Client: The target is N-acetylglutamate synthase from Actinomycetes.

Target sequence: MINYDGRRFRNPADDDGVIARYHQRGDLVWAYFAGGPVRRGAATGVCERDGVLRLAYTMVLADGAVIAGHTRTTPEHTEHGVLRLREEWERYGSDSATGVSYLEEVR

Starting nanobody, numbered sequentially along the chain: EVQLVESGGGVVQPGGSLRLSCAASGFTFSSYSMYWYRQAAGIERELIASIASNGYIQYADSVKGRFTISRDNSENTMYLQMNSLRAEDTGLYYCVKAFFRGMDKYFSGFPGHWGQGTLVTVSS

Predicted complex (target, then binder):
Amino acid sequence: MINYDGRRFRNPADDDGVIARYHQRGDLVWAYFAGGPVRRGAATGVCERDGVLRLAYTMVLADGAVIAGHTRTTPEHTEHGVLRLREEWERYGSDSATGVSYLEEVR
Amino acid sequence: EVQLVESGGGVVQPGGSLRLSCAASGFTFSSYSMYWYRQAAGIERELIASIASNGYIQYADSVKGRFTISRDNSENTMYLQMNSLRAEDTGLYYCVKAFFRGMDKYFSGFPGHWGQGTLVTVSS
Repeated sequence: MINYDGRRFRNPADDDGVIARYHQRGDLVWAYFAGGPVRRGAATGVCERDGVLRLAYTMVLADGAVIAGHTRTTPEHTEHGVLRLREEWERYGSDSATGVSYLEEVR
Repeated sequence: EVQLVESGGGVVQPGGSLRLSCAASGFTFSSYSMYWYRQAAGIERELIASIASNGYIQYADSVKGRFTISRDNSENTMYLQMNSLRAEDTGLYYCVKAFFRGMDKYFSGFPGHWGQGTLVTVSS
């Protein structure tokens, strides 16, 4: 079982790096993130037995936009043992969209 | 003024190929992540490929192995090579510029600047 508490993640595609810091208590997981275009972001949800996360997120961007959505996050190990998170996301609202993104643990 | 002009769409048979282009102007192209989205009728817009300013590339599972995103920073142009096309690839394909430099993974082009799209129809 993966424990997310105190672990930090970034999208390797993002040079100016939003860093997400995760916290966990039992099956409860929450995270917050900021950096680059993100003034502040947060996610909250549950961790399933296999380490899959179901999170809802919000964030406020530098231009004032308010974004909300949810993710289903599947943990993966790379061949070098680095933890990578595959996030299937859906953004709510009039600008709704879906996609997949990846986070890798920051060493 | 930011302008994004997609081209290269058209009608193609299943198994065929198309190459989409997105000509960009009005910003420092090399500094921004770029995205391809598609939208089929009655479906939410789907992020299908991204290419970051540092060259990092990601694909949706539905296109992985068949589509190739690339960019030419000297020509301010992004490309999408689409091979082994299927009927479910039919849709309007949008070029999207990240709104901010150093694009955040959580919003993948939202808010952002969007082209008007180029139509791809895969039919026999």

Consultant: Every structure and outcome discussed here is computed, not measured.

Client: The first step is Arg101Gln, in the binder's CDR3. What happens?

Consultant: Arg101 only grazes the target's Asp16. The variant underperforms the start in silico. It has no reliable predicted placement, and so faint an original contact does not explain the loss.

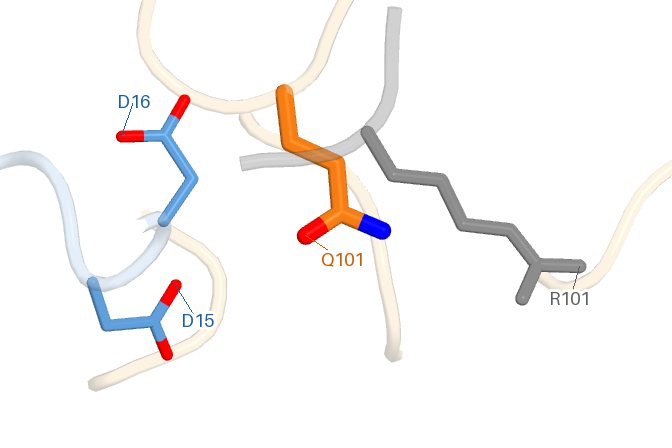
Arg101Gln near target Asp15 and Asp16, with the old side chain gray, the new one orange and target residues blue. Each close-up shows one of several predicted models, with close polar atoms joined by dashes; only those that persist from model to model count as bonds in the text.

Client: What about Lys105Asp with Phe107Glu, both in CDR3?

Consultant: Lys105 rests against the target's Leu103, and Phe107 against its Pro37, Val38, Met59 and Leu61. This pair underperforms in silico, leaving the binding mode uncertain. Carboxylates probably suit those nonpolar surfaces poorly, though neither edit can be blamed alone.

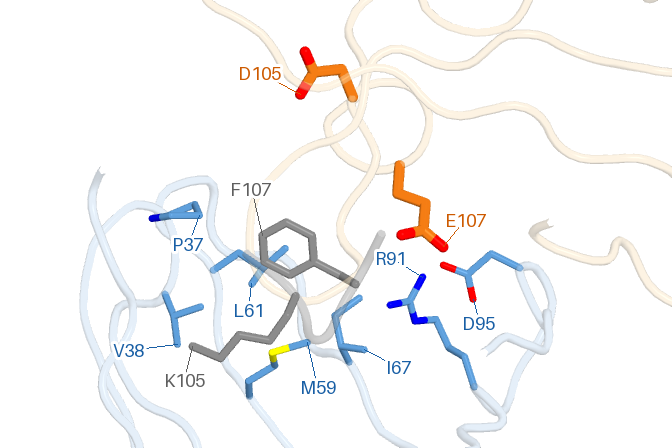
Lys105Asp and Phe107Glu laid onto the parent's pose, near target Pro37, Val38, Met59 and Leu61.

Client: And Ala52Leu in CDR2 with Phe110Glu in CDR3?

Consultant: Ala52 meets the target's Ala13, while Phe110 lies against its Arg91, Asp95 and Ala97. In silico, the combination underperforms, and no dependable complex emerges. Leucine might crowd its site, or glutamate might be repelled by Asp95.

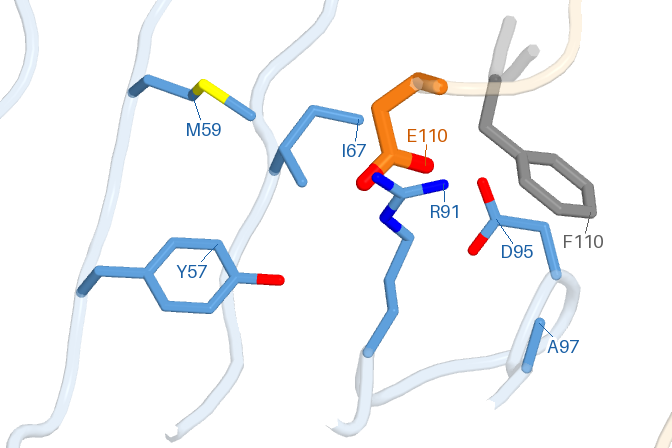
Phe110Glu laid onto the parent's pose, near target Arg91, Asp95 and Ala97.

Client: How do Lys105Phe and Tyr106Asp fare in CDR3?

Consultant: Lys105 touches the target's Leu103. Tyr106 contacts target Phe33 and Met59, and its backbone hydrogen-bonds to Arg91. The variant underperforms in silico, so the start remains the parent sequence. Its placement is uncertain, but losing an aromatic ring beside nonpolar residues may contribute in this parent.

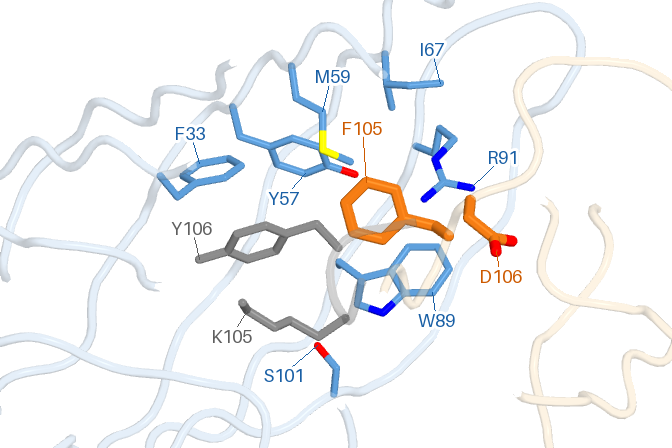
Lys105Phe and Tyr106Asp laid onto the parent's pose, near target Phe33, Met59 and Arg91.

Client: Suppose Lys105Phe comes with Asp104Tyr.

Consultant: Asp104 sits against the target's Val18 and Pro37, close to the like charge of its Asp14, and Lys105 meets its Leu103. This pair outperforms the start in silico and becomes the parent sequence. Both new rings brush target Asn11, and Tyr104 also brushes Asp14. CDR3 settles differently: Phe107 now meets target Phe33, Tyr57 and Glu87, while Phe110 takes over the patch Phe107 held. Relief of charge repulsion may help, but the edits' contributions cannot be separated.

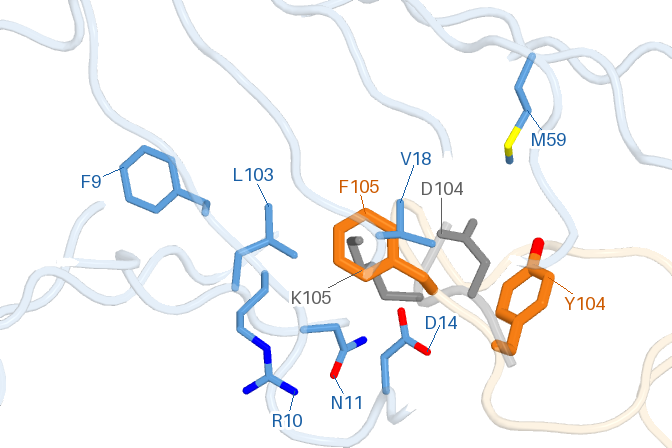
Asp104Tyr and Lys105Phe with target Asn11, Asp14, Val18 and Leu103.

Client: What does Phe107Ile do to that parent?

Consultant: It removes the ring lying against the target's Phe33, Tyr57 and Glu87, and it underperforms in silico. Isoleucine contacts target Met59 instead, and the binder's Phe110 loses target Pro37, Val38 and Met59. The ring may help seat this version of the loop.

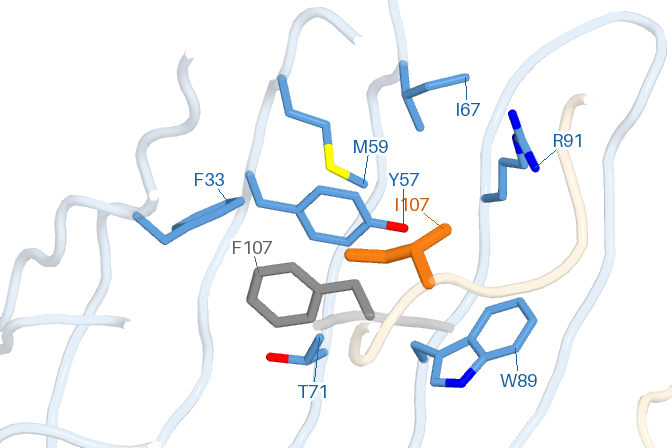
Phe107Ile among target Phe33, Tyr57 and Met59.

Client: And Phe107Val, replacing the same ring?

Consultant: Valine also underperforms in silico. It too meets target Met59, and binder Phe110 gives up the same partners, which suggests a similar disturbance of the loop.

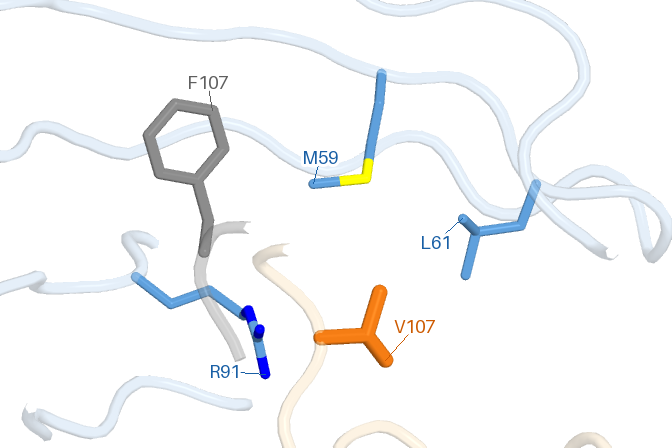
Phe107Val near target Met59, Leu61 and Arg91, with the parent laid onto the new pose.

Client: The next step combines Phe100Gly and Tyr106Asp in CDR3.

Consultant: Phe100 covers the target's Pro37, Leu61, Ala62 and Asp63, and Tyr106 its Ala20, Phe33 and Leu103. The variant roughly matches the parent sequence in silico and is not kept. Gly100 makes little contact, while Asp106 meets target Trp89 and Ser101. Binder Phe110 loses contacts, but Phe99 picks up target Pro37 and Asp63, so rearrangement may compensate for the missing rings.

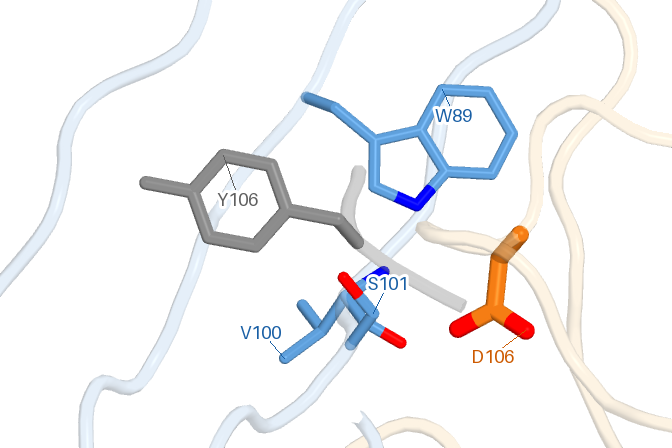
Tyr106Asp near target Trp89, Val100 and Ser101, with the parent laid onto the new pose.

Client: What about Gly109Asn with Phe110Glu, further along CDR3?

Consultant: The Gly109 backbone hydrogen-bonds to the target's Arg91, and Phe110 covers its Pro37, Val38, Met59 and Leu61. Together the edits underperform heavily in silico, with no trustworthy placement. A charge on that hydrophobic patch is a plausible cause, as is losing glycine's backbone freedom.

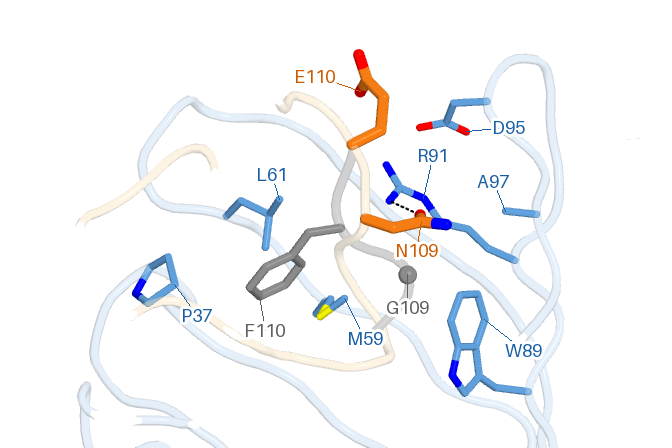
Gly109Asn and Phe110Glu with target Pro37, Met59, Leu61 and Arg91.

Client: How does Gln58Tyr, in CDR2, compare?

Consultant: Gln58 lightly touches the target's Asn11, Val100, Ser101 and Tyr102. Tyrosine underperforms by a wide margin in silico. The complex cannot be modelled with confidence, so crowding by the rigid ring is only a guess.

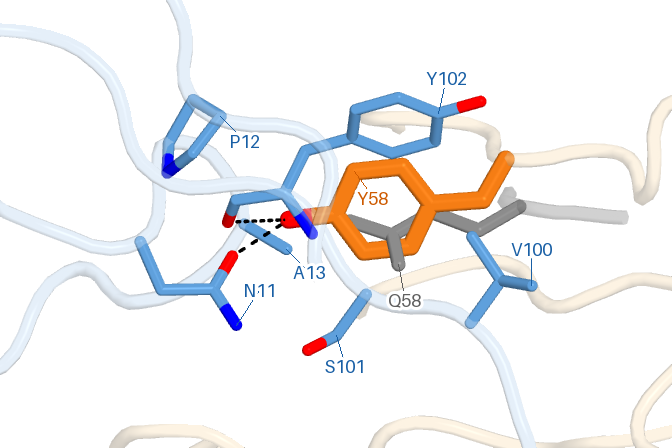
Gln58Tyr beside target Asn11, Val100, Ser101 and Tyr102.

Client: And Phe99Lys, in CDR3?

Consultant: Phe99 makes only glancing contact with the target's Asp63. In silico, this edit greatly outperforms the parent sequence and is carried forward. Lys99 lies along target Leu61 and Asp63 and forms a salt bridge with the latter. The likely benefit is that a little-used ring gives way to a complementary charge. In the binder's framework, Trp114 also gains a hydrogen bond to target Asp95.

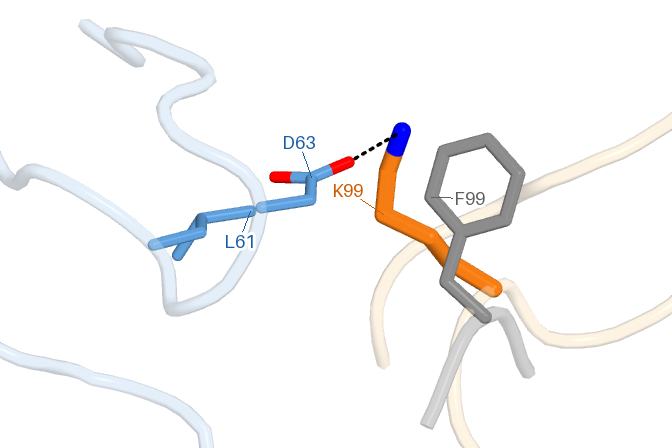
Phe99Lys beside target Leu61 and Asp63.

Client: What happens with Ser108Gly, in the same loop?

Consultant: Ser108 touches the target's Trp89 and hydrogen-bonds both to it and to the backbone of target Val100. Glycine outperforms serine in silico and joins the parent sequence. It merely skims target Trp89 and Ser101, so contacts do not explain the gain. Perhaps it lets the loop turn with less strain.

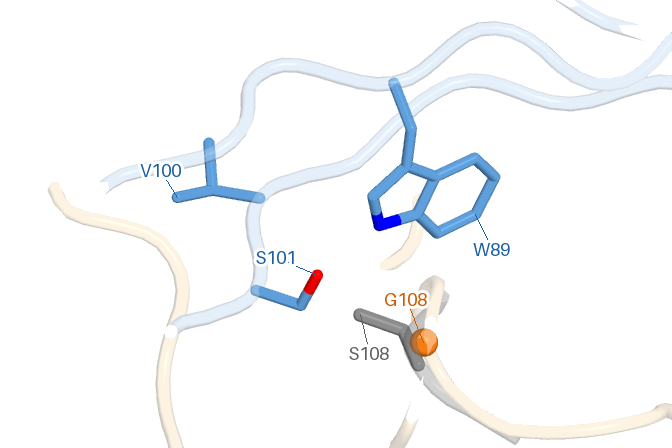
Ser108Gly beside target Trp89, Val100 and Ser101.

Client: What does Phe100Leu do?

Consultant: Phe100 still spans the target's Pro37, Leu61, Ala62 and Asp63. Leucine underperforms sharply in silico. It keeps only Pro37, and binder Phe105 loses a backbone hydrogen bond to target Asn11. The broad ring seems important here, although the earlier glycine variant, with a second edit and rearranged contacts, manages without it.

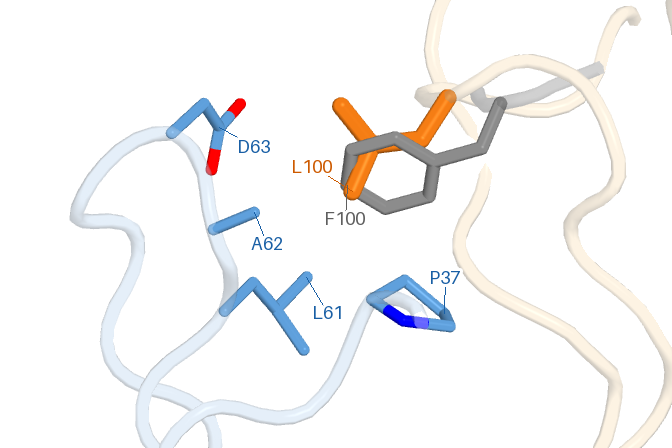
Phe100Leu with target Pro37, Leu61, Ala62 and Asp63.

Client: How does Phe107Ile fare in the current parent sequence?

Consultant: Phe107 now nestles among the target's Phe33, Tyr57, Met59, Thr71, Glu87 and Trp89. This time isoleucine is about level in silico, and phenylalanine stays. Ile107 retains Tyr57 and Trp89, and binder Phe110 keeps its patch, which may be why the edit is tolerated in this background.

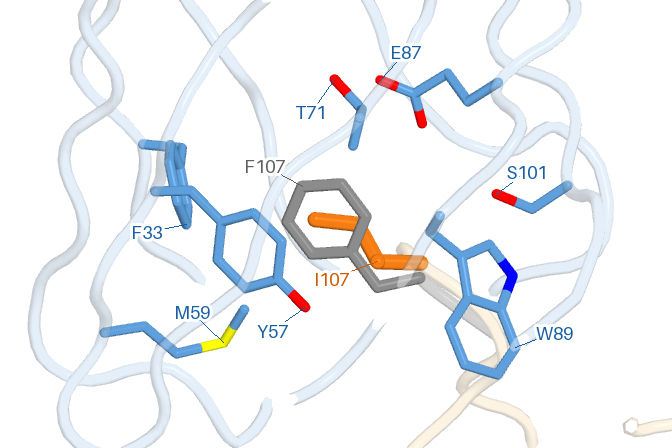
Phe107Ile among target Phe33, Tyr57, Met59 and Trp89.

Client: What about Gly109Gln, also in CDR3?

Consultant: Gly109 is in faint contact with the target's Arg91. In silico, glutamine underperforms severely. Its backbone hydrogen-bonds to Arg91, but the binder's framework loses ground: Tyr37 and Trp114 give up hydrogen bonds to target Arg91 and Asp95, and Glu44 no longer rests on target Ser96. A side chain here may distort the loop enough to shift the framework.

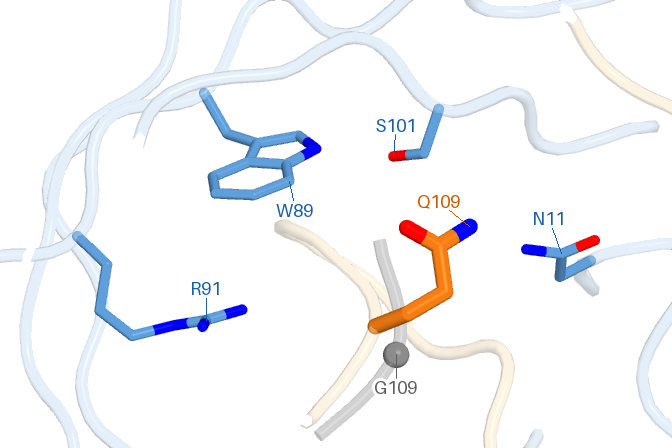
Gly109Gln near target Asn11, Trp89, Arg91 and Ser101.

Client: And Phe100Met together with Phe107His?

Consultant: These replace the rings at the target's Pro37 patch and its Phe33 pocket, respectively. The pair underperforms in silico. Met100 keeps only target Pro37 and Ala62. His107 hydrogen-bonds to target Tyr57 and Glu87 but loses Phe33 and Thr71. The new polar bonds may not repay the reduced packing, though either edit could be responsible.

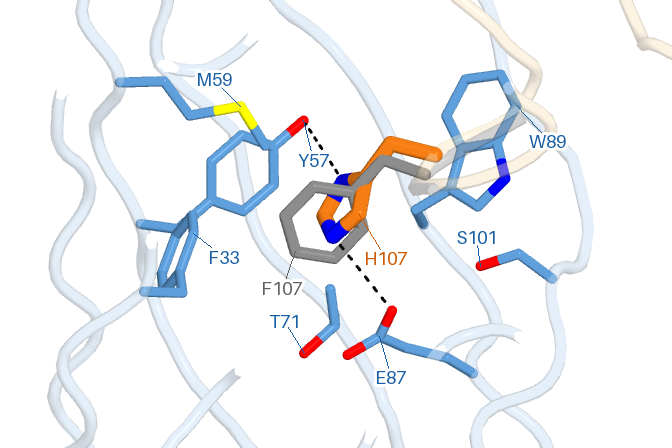
Phe107His among target Phe33, Tyr57, Met59, Glu87 and Trp89.

Client: How does Tyr104Thr compare?

Consultant: Tyr104, in CDR3, now lies across the target's loop residues Asp14, Asp15, Gly17, Gly36 and Pro37. Threonine underperforms it in silico. Only Asp14 and Pro37 remain as partners, and binder Lys99 loses its packing against target Asp63. The shorter side chain probably cannot cover as much of these loops.

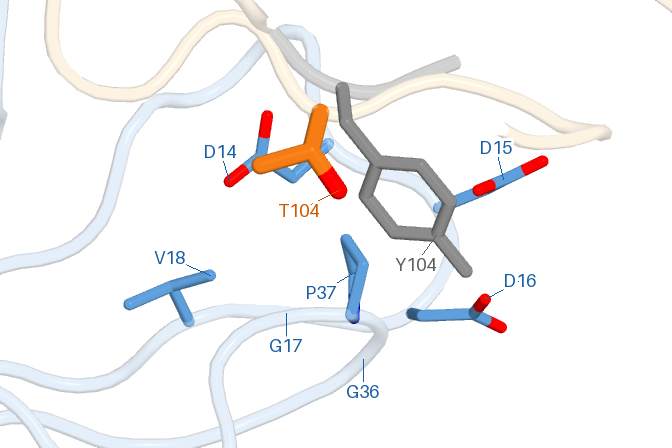
Tyr104Thr with target Asp14, Asp15, Gly17, Gly36 and Pro37.

Client: And Gly108Thr?

Consultant: Gly108 just reaches the target's Trp89 and Ser101. This step underperforms the parent sequence in silico. Thr108 makes only light contact with those residues and with target Arg91 and Val100, which does not account for the loss. Since glycine also ranks above serine here, backbone freedom may be what counts.

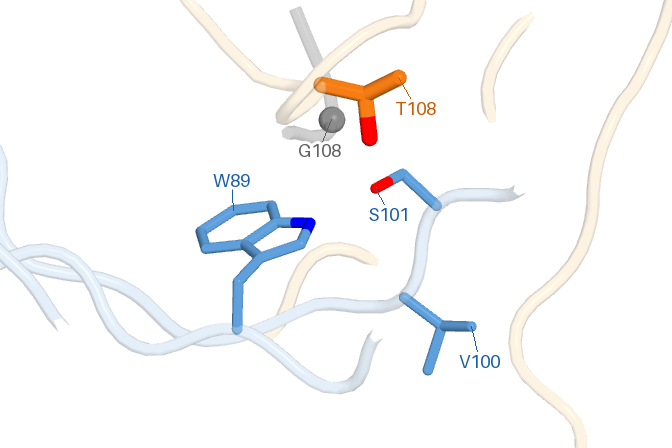
Gly108Thr beside target Trp89, Val100 and Ser101.

Client: Which design ranks highest overall?

Consultant: The one carrying Phe99Lys, Asp104Tyr, Lys105Phe and Ser108Gly. It far outperforms the start in silico, and its interface is predicted with confidence.

Final sequence: EVQLVESGGGVVQPGGSLRLSCAASGFTFSSYSMYWYRQAAGIERELIASIASNGYIQYADSVKGRFTISRDNSENTMYLQMNSLRAEDTGLYYCVKAKFRGMYFYFGGFPGHWGQGTLVTVSS

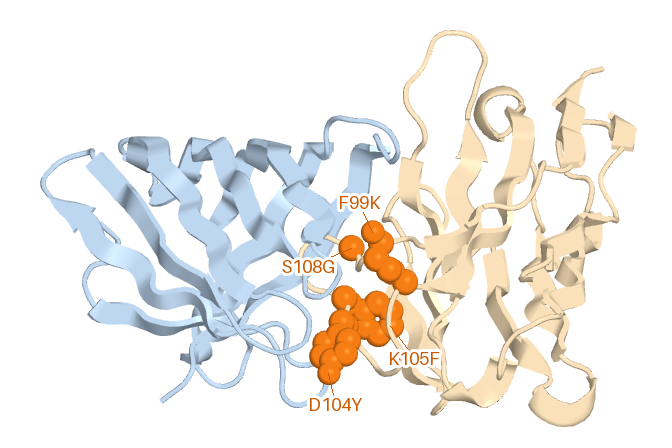
The whole final complex, with the target pale blue, the binder pale orange and the side chains that differ from the start as orange spheres.

Client: So what does this target want from a binder?

Consultant: The predictions favor a CDR3 rich in aromatic rings. Binder Phe100 and Phe110 share the nonpolar patch around target Pro37 and Leu61, Tyr104 covers the neighboring loops, and Phe105 meets target Ala13. Tyr106 lies against target Val18, Phe33 and Leu103, while Phe107 fills the pocket lined by target Phe33, Tyr57 and Trp89, where isoleucine keeps pace only in the later parent. The predictions also favor lysine at binder position 99, opposite target Asp63, and glycine at 108 and 109.

The framework contributes too, although no edit tests it. Binder Arg45 and Leu47 pair with the backbone of target Thr98, Asp61 forms a salt bridge with target Arg86, and Tyr37 and Trp114 hydrogen-bond to target Arg91 and Asp95.

The predictions disfavor tyrosine at binder position 58, leucine at 100, glutamine at 101, threonine at 104, and added bulk at 108 or 109. Acidic residues at 107 and 110 also look worth avoiding, though that evidence comes only from paired edits.